Q: How does a small helical binder grip a surface where greasy side chains and an exposed tryptophan sit among charged groups? The target is an Ecp2 effector protein domain-containing protein from Monosporascus.

Its sequence: MVAFTKSILSLLAIAAFTNAAPTTDADSATVKRQRGVSCFDTDNENERASLSGAVECINYLASLGDTPCSASVGGTAFCNRPGVQITGIADTWQGAVSPCNNVARAAGAILDRCSRPGDNTVKGQNPAWGNGDLLVDIRNLVPIS

The starting minibinder: NELKKKVKDFLEMLYNKSKTSDEELKKSYEGKEKSLSKEDFKEFKKIHRKYVGDFQSFIKSIQ

This is the structural model for those sequences.
Amino acid sequence: MVAFTKSILSLLAIAAFTNAAPTTDADSATVKRQRGVSCFDTDNENERASLSGAVECINYLASLGDTPCSASVGGTAFCNRPGVQITGIADTWQGAVSPCNNVARAAGAILDRCSRPGDNTVKGQNPAWGNGDLLVDIRNLVPIS
Amino acid sequence: NELKKKVKDFLEMLYNKSKTSDEELKKSYEGKEKSLSKEDFKEFKKIHRKYVGDFQSFIKSIQ
């Protein structure tokens, strides 16, 4: 039986013959900021967003390409659709800006990690791609009563 | 408890948008950054991010 252990993508078997799992230092240096996806699976159920509405928002934001998506500390709605708002939240009082496509990428990761298939809902957060100062939030905002 | 109170005050300003301008929110946020320790401000930001848009859940969490 021959394991394919020569590729960096190979899940190296720990065989006695030659191989140790390759370690990439780049993953260690950058992954800490890129592991920012937070799923709010047990929080307020009324604030879970429609998955289909979130997809519509992501497609819209991706279509904007390099157009700046600017956010404040109080939150800025980047897209509203029935059952969903995608909100940018700045991590600094001066505000934050990212290309809207990078907001869409961050939102896509939220859907990939946080979607609940039983009812097609999602609630979560992720920093904008390549910009830790802008947090992307997906939820269904309910009225305060 | 002191930190939770400061977060609550900020979130109340945020949810009272008809009476709180974006400039007031920025000034309040900046004030917290300058007056809190680095550790407390980091925790303030964490709570703020979790509960932005979910004020009722935050209020329940500090009861």

A: It has to cover nonpolar patches without stranding charges. Every structure and outcome here is a computed estimate, and none is a measurement. Each candidate is compared with the reference, the best design so far.

Q: Would methionine in place of binder Glu33 and phenylalanine in place of Gln56 be a gain or a loss for binding? Glu33, on helix 2, grazes target Trp93; Gln56, on helix 3, has no steady partner.

A: A predicted loss. No reliable pose emerges, so contacts cannot explain it.

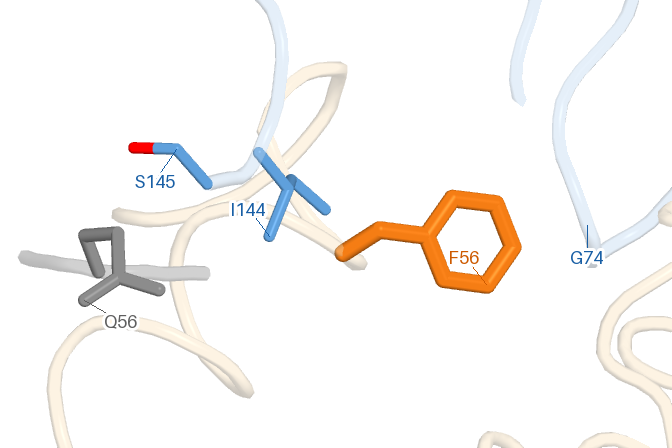
Phenylalanine (new, orange) in place of Gln56 (old, gray), with target Gly74, Ile144 and Ser145 (blue). Throughout, dashed lines are the polar contacts of just the one model drawn; some don't hold up in repeat predictions, and the text doesn't count them.

Q: What are serine in place of Asp22 and lysine in place of Arg49 likely to do? Asp22 hydrogen-bonds to target Ser72. Arg49, on helix 3, salt-bridges target Asp91, touches Leu135 and bonds through backbone to Gln125.

A: Likely diminish binding. The pose is uncertain; the shorter side chains may reach their partners less well.

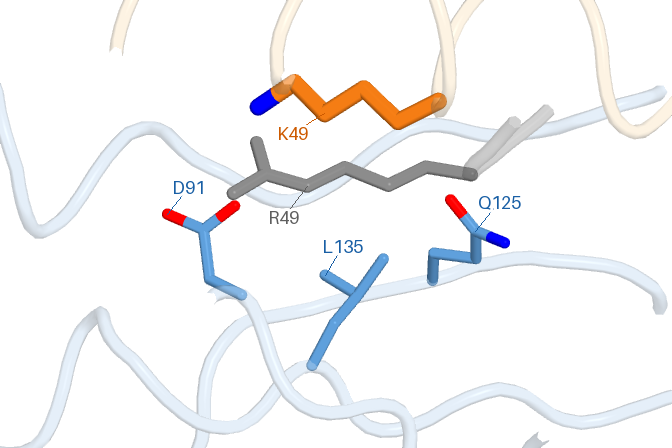
Lysine in place of Arg49, with target Asp91, Gln125 and Leu135.

Q: Would proline in place of Lys50 and leucine in place of Asp54 make the binder better? Lys50 brushes target Gln125 and Arg139; Asp54 salt-bridges Arg139 but lies against the target's like-charged Glu47.

A: Probably not; it looks worse, with no settled pose. Proline lacks a backbone amide hydrogen and may disrupt helix 3.

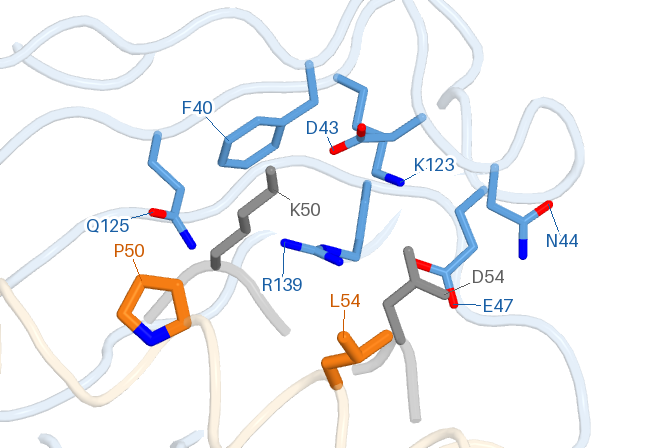
Leucine and proline in place of Asp54 and Lys50, with target Glu47, Gln125 and Arg139.

Q: Is tyrosine in place of Leu14, with histidine in place of Asp54, deleterious? Leu14, on helix 1, rests on target Gly74, and Asp54 pairs with Arg139.

A: No, it is predicted to be neutral. The pose shifts, Tyr14 has no lasting contact, and His54 hydrogen-bonds to target Glu47. Relieving repulsion may offset the lost contacts.

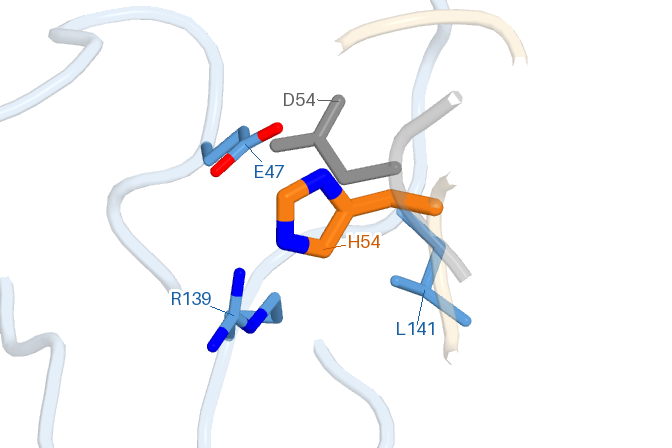
Histidine in place of Asp54, with target Glu47, Arg139 and Leu141.

Q: Consider aspartate in place of both Glu30, which leans on target Trp93, and Gly53, which skims target Glu47, Arg139 and Leu141. Does that raise, lower or preserve binding?

A: Lowers it, in the prediction. The placement is unreliable, but another acid beside binder Asp54 and near target Glu47 may be unwelcome.

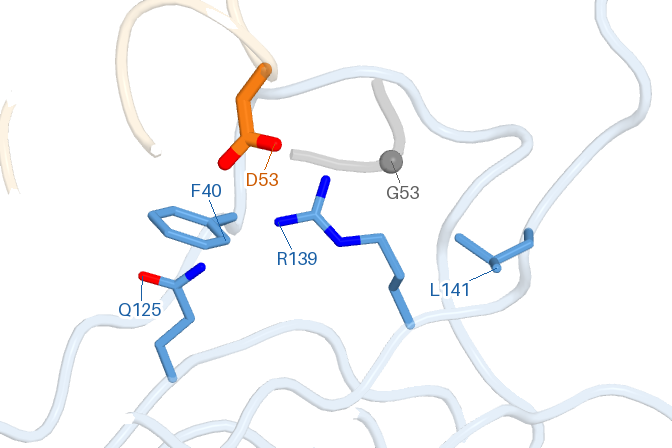
Aspartate in place of Gly53, with target Phe40, Gln125, Arg139 and Leu141.

Q: With methionine in place of Leu14, against target Gly74, and glutamine in place of Glu33, grazing target Trp93, does the binder hold on as well?

A: Yes, about as well, as modelled. Both contacts survive a shift in pose, perhaps because the edits are conservative. Neither is kept.

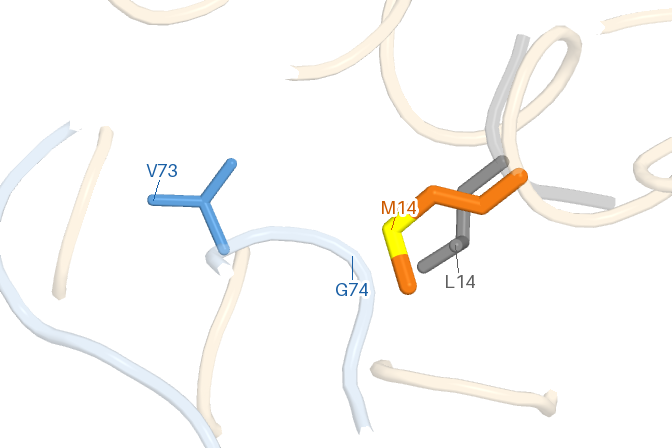
Methionine in place of Leu14, with target Val73 and Gly74.

Q: Would aspartate in place of Glu30, on target Trp93, and threonine in place of Asp54, by target Glu47 and Arg139, be a gain or a loss?

A: Neither is predicted, though the pose is doubtful. That hints that the salt bridge from Asp54 is dispensable.

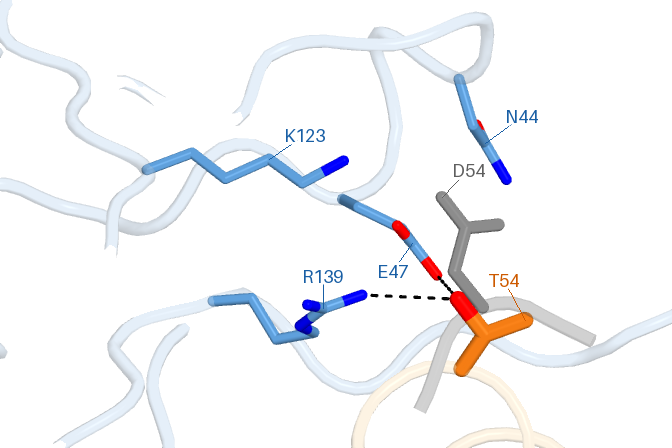
Threonine in place of Asp54, with target Glu47 and Arg139.

Q: What are arginine in place of Tyr29 and isoleucine in place of Glu30 likely to do? Both old residues touch target Trp93, and Tyr29 also covers Val73, Asp91 and Thr92.

A: Likely diminish binding. No clear pose remains; these target loops may prefer an aromatic ring.

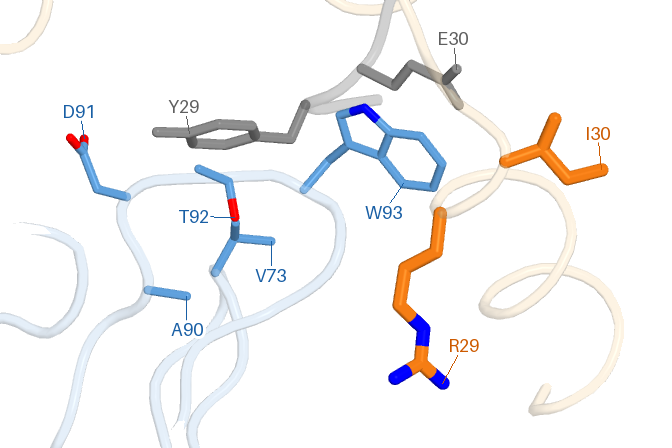
Arginine and isoleucine in place of Tyr29 and Glu30, with target Val73, Asp91 and Trp93.

Q: Would phenylalanine in place of Glu30, beside target Trp93, and glutamate in place of Asp54, paired with target Arg139, make the binder better?

A: Probably not; it looks worse. Without a trustworthy pose, the cause stays open.

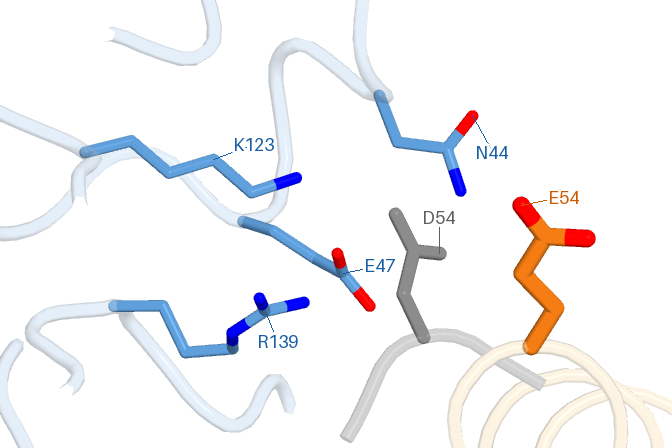
Glutamate in place of Asp54, with target Glu47, Lys123 and Arg139.

Q: Is arginine in place of Lys26, with glutamate in place of Lys45, deleterious? Lys26 lightly touches target Val73 and Trp93; Lys45 lies against target Asp91.

A: Yes, it is expected to be. The pose is unresolved, but Glu45 plausibly repels Asp91.

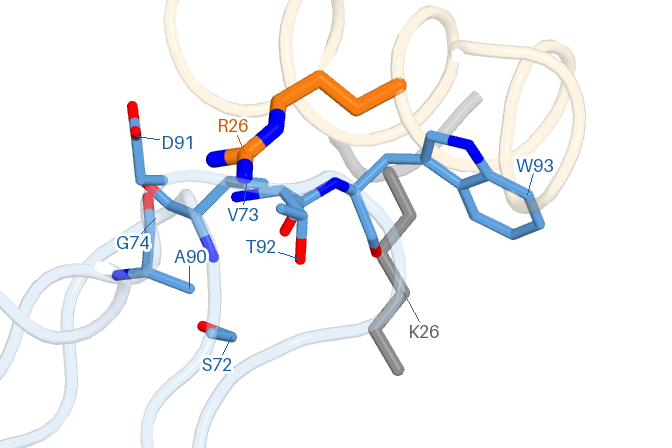
Arginine in place of Lys26, with target Val73 and Trp93.

Q: Consider methionine in place of Glu33, near target Trp93, with lysine in place of Arg49, the partner of target Asp91 and Leu135. Does that raise, lower or preserve binding?

A: Lowers predicted binding, leaving no dependable pose. Keeping a positive charge at binder position 49 seems insufficient, though neither edit is isolated.

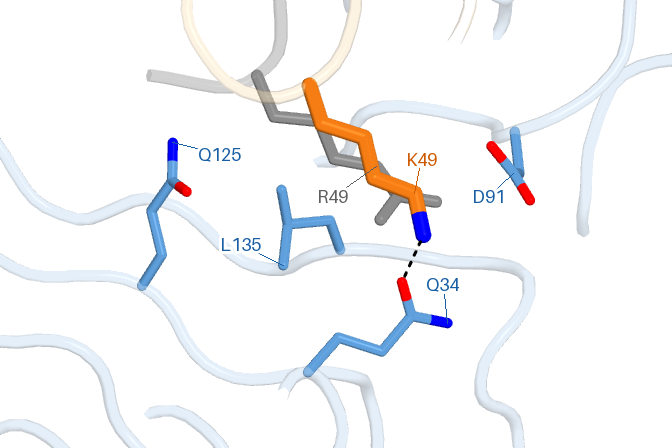
Lysine in place of Arg49, with target Gln34, Asp91, Gln125 and Leu135.

Q: With tyrosine in place of both Phe55 and Phe58, helix 3 residues lacking steady target contacts, does the binder hold on as well?

A: Yes, and even better in the prediction, so this becomes the reference. Neither tyrosine gains a steady partner, and the contacts leave the improvement unexplained.

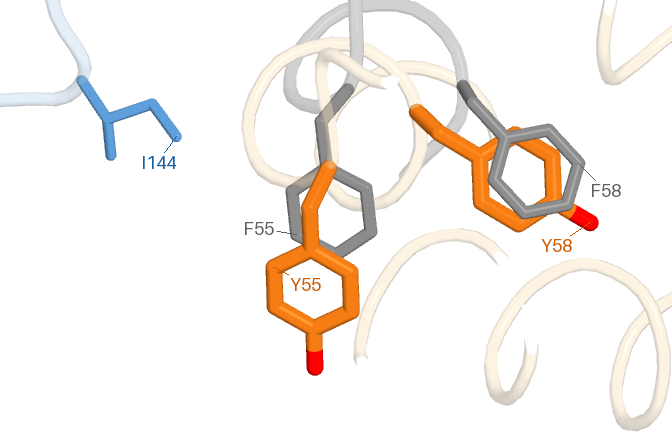
Tyrosines in place of Phe55 and Phe58, with target Ile144.

Q: Would tyrosine in place of Glu30, on target Trp93, and glutamine in place of Tyr51, just reaching target Arg139, be a gain or a loss?

A: A computed loss, with an uncertain pose. A bulky ring may fit poorly at binder position 30, or the ring at 51 may be missed.

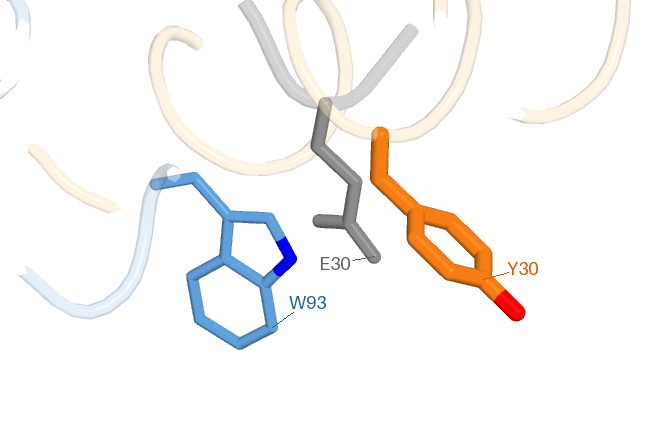
Tyrosine in place of Glu30, with target Trp93.

Q: What are glutamine in place of Tyr15 and aspartate in place of Lys45 likely to do? Tyr15 rests on target Ile144, and Lys45 now salt-bridges target Asp91.

A: Likely diminish binding greatly. No convincing pose forms. An acid again faces Asp91, and losing the aromatic packing may add to the cost.

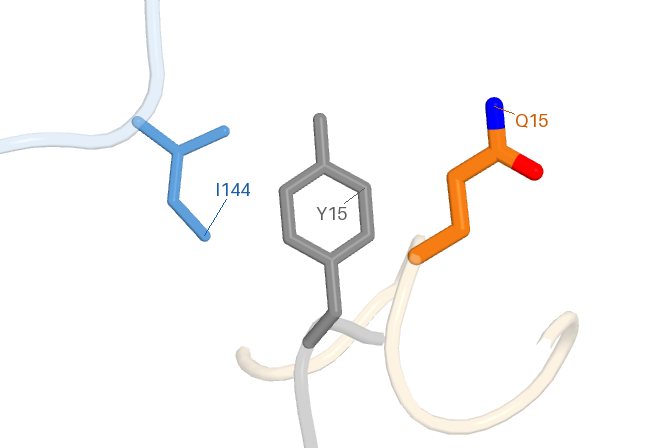
Glutamine in place of Tyr15, with target Ile144.

Q: Would tyrosine in place of Leu25 and arginine in place of His48 make the binder better? Leu25 grazes target Val73, and His48 hydrogen-bonds to that residue's backbone.

A: Probably not; it looks far worse. The placement is unclear, but larger side chains could crowd this loop and break the bond.

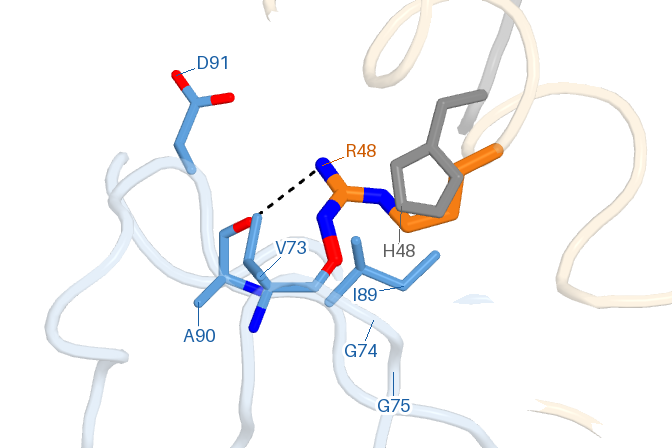
Arginine in place of His48, with target Val73, Gly74 and Ile89.

Q: Is tryptophan in place of Glu30, with asparagine in place of Glu33, deleterious? Both glutamates meet target Trp93, the second only faintly.

A: Yes, strongly so in the prediction, with no firm pose. Bulk at binder position 30 is again a suspect, though never tested alone.

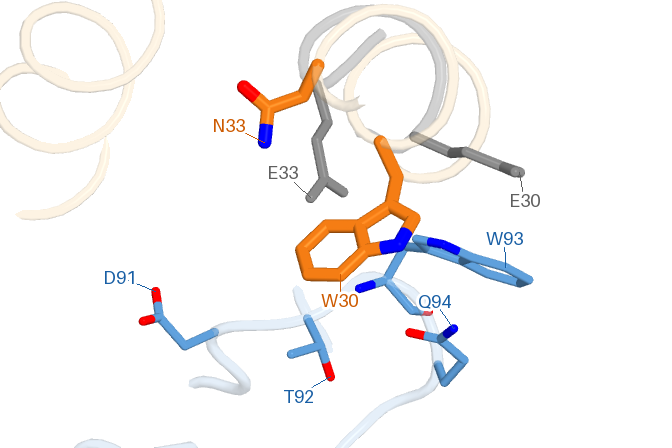
Tryptophan and asparagine in place of Glu30 and Glu33, with target Trp93 and Gln94.

Q: Consider leucine in place of Lys26, which skims target Val73, Trp93 and Gln94, and glutamate in place of Arg49, which salt-bridges target Asp91. Does that raise, lower or preserve binding?

A: Lowers it sharply, as computed. The pose is indeterminate; reversing the charge beside Asp91 probably turns attraction into repulsion.

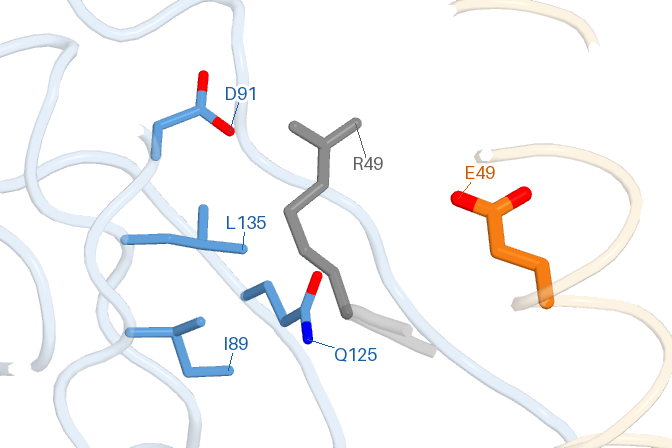
Glutamate in place of Arg49, with target Ile89, Asp91 and Leu135.

Q: With tryptophan in place of Tyr29 and methionine in place of Arg49, does the binder hold on as well? Tyr29 covers target Val73 and Asp91 through Trp93; Arg49 engages target Asp91, Gln125 and Leu135.

A: Yes, and even better, as modelled; both edits join the reference. In a shifted pose, Trp29 lies against target Val73 and Trp93, and binder Leu25 and Lys26 take over from Glu30 on Trp93. Met49 gives up the salt bridge, keeps the backbone bond to Gln125 and rests on target Ile89, Asp91 and Leu135. Nonpolar packing may outweigh the lost charge pair, but the credit cannot be divided.

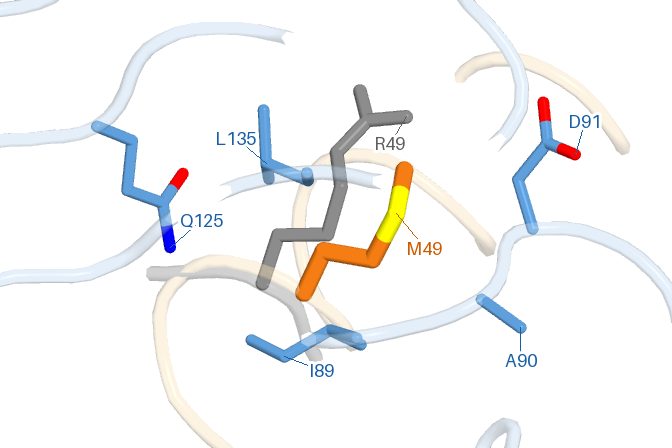
Methionine in place of Arg49, with target Ile89, Asp91, Gln125 and Leu135.

Q: Would aspartate in place of Asn16 and leucine in place of Gly53 be a gain or a loss? Asn16, in a loop, has no steady partner; Gly53 now brushes target Leu141 and Pro143.

A: A large predicted gain, and both edits are kept. Asp16 still has no partner, while Leu53 settles onto target Thr87, Ile89, Asp137 and Arg139. The binder shifts, so that its Gln56 hydrogen-bonds to the target backbone at Gly74, and its Ser57 at Val142 and Ile144. Binder Leu14 and Tyr15 lose their earlier packing, and Lys50 loses a backbone bond to target Arg139. Leucine plausibly fills space over the strands and steadies helix 3, though Asp16 may contribute too.

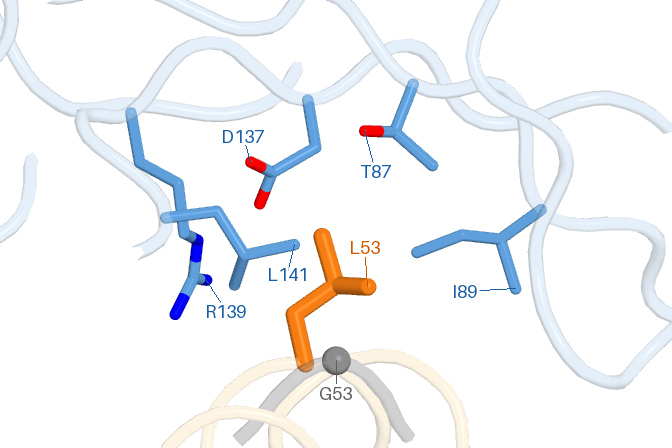
Leucine in place of Gly53, with target Thr87, Ile89, Asp137 and Arg139.

Q: Which design is best overall?

A: That candidate, which carries Asp16, Trp29, Met49, Leu53, Tyr55 and Tyr58. It is predicted to bind far better than the start, with a confidently modelled interface.

Its sequence: NELKKKVKDFLEMLYDKSKTSDEELKKSWEGKEKSLSKEDFKEFKKIHMKYVLDYQSYIKSIQ

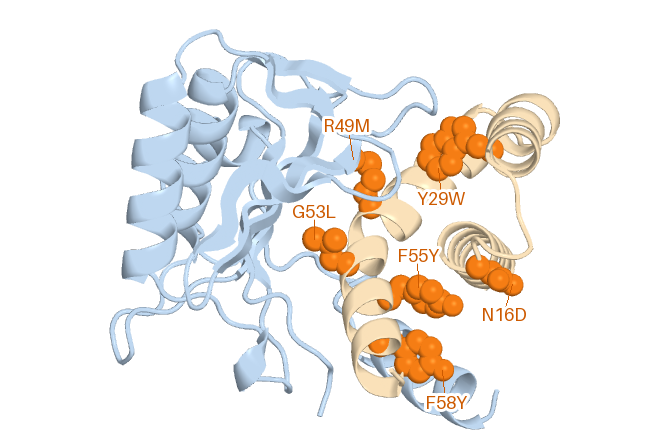
The whole final complex, with the target pale blue, the binder pale orange and side chains that differ from the start as orange spheres.

Q: What does this target want from a binder?

A: The predictions favor nonpolar side chains on helix 3, with Met49, Val52 and Leu53 covering the target strands around Ile89. On helix 2, they favor an aromatic ring at 29, joining Leu25 and Lys26 around target Trp93. Polar anchors lie alongside: Lys45 pairs with target Asp91, while Tyr15, His48, Gln56 and Ser57 hydrogen-bond to the target's backbone. In the final pose, binder tyrosines 51, 55 and 58 also meet target Leu12, Ile8 and Phe4, respectively.

Because the edits come in pairs, the warnings are inferences. The predictions disfavor acids at binder positions 45, 49 and 53, lysine at 49, proline within helix 3, aromatic rings at 30, and arginine at 29 or 48.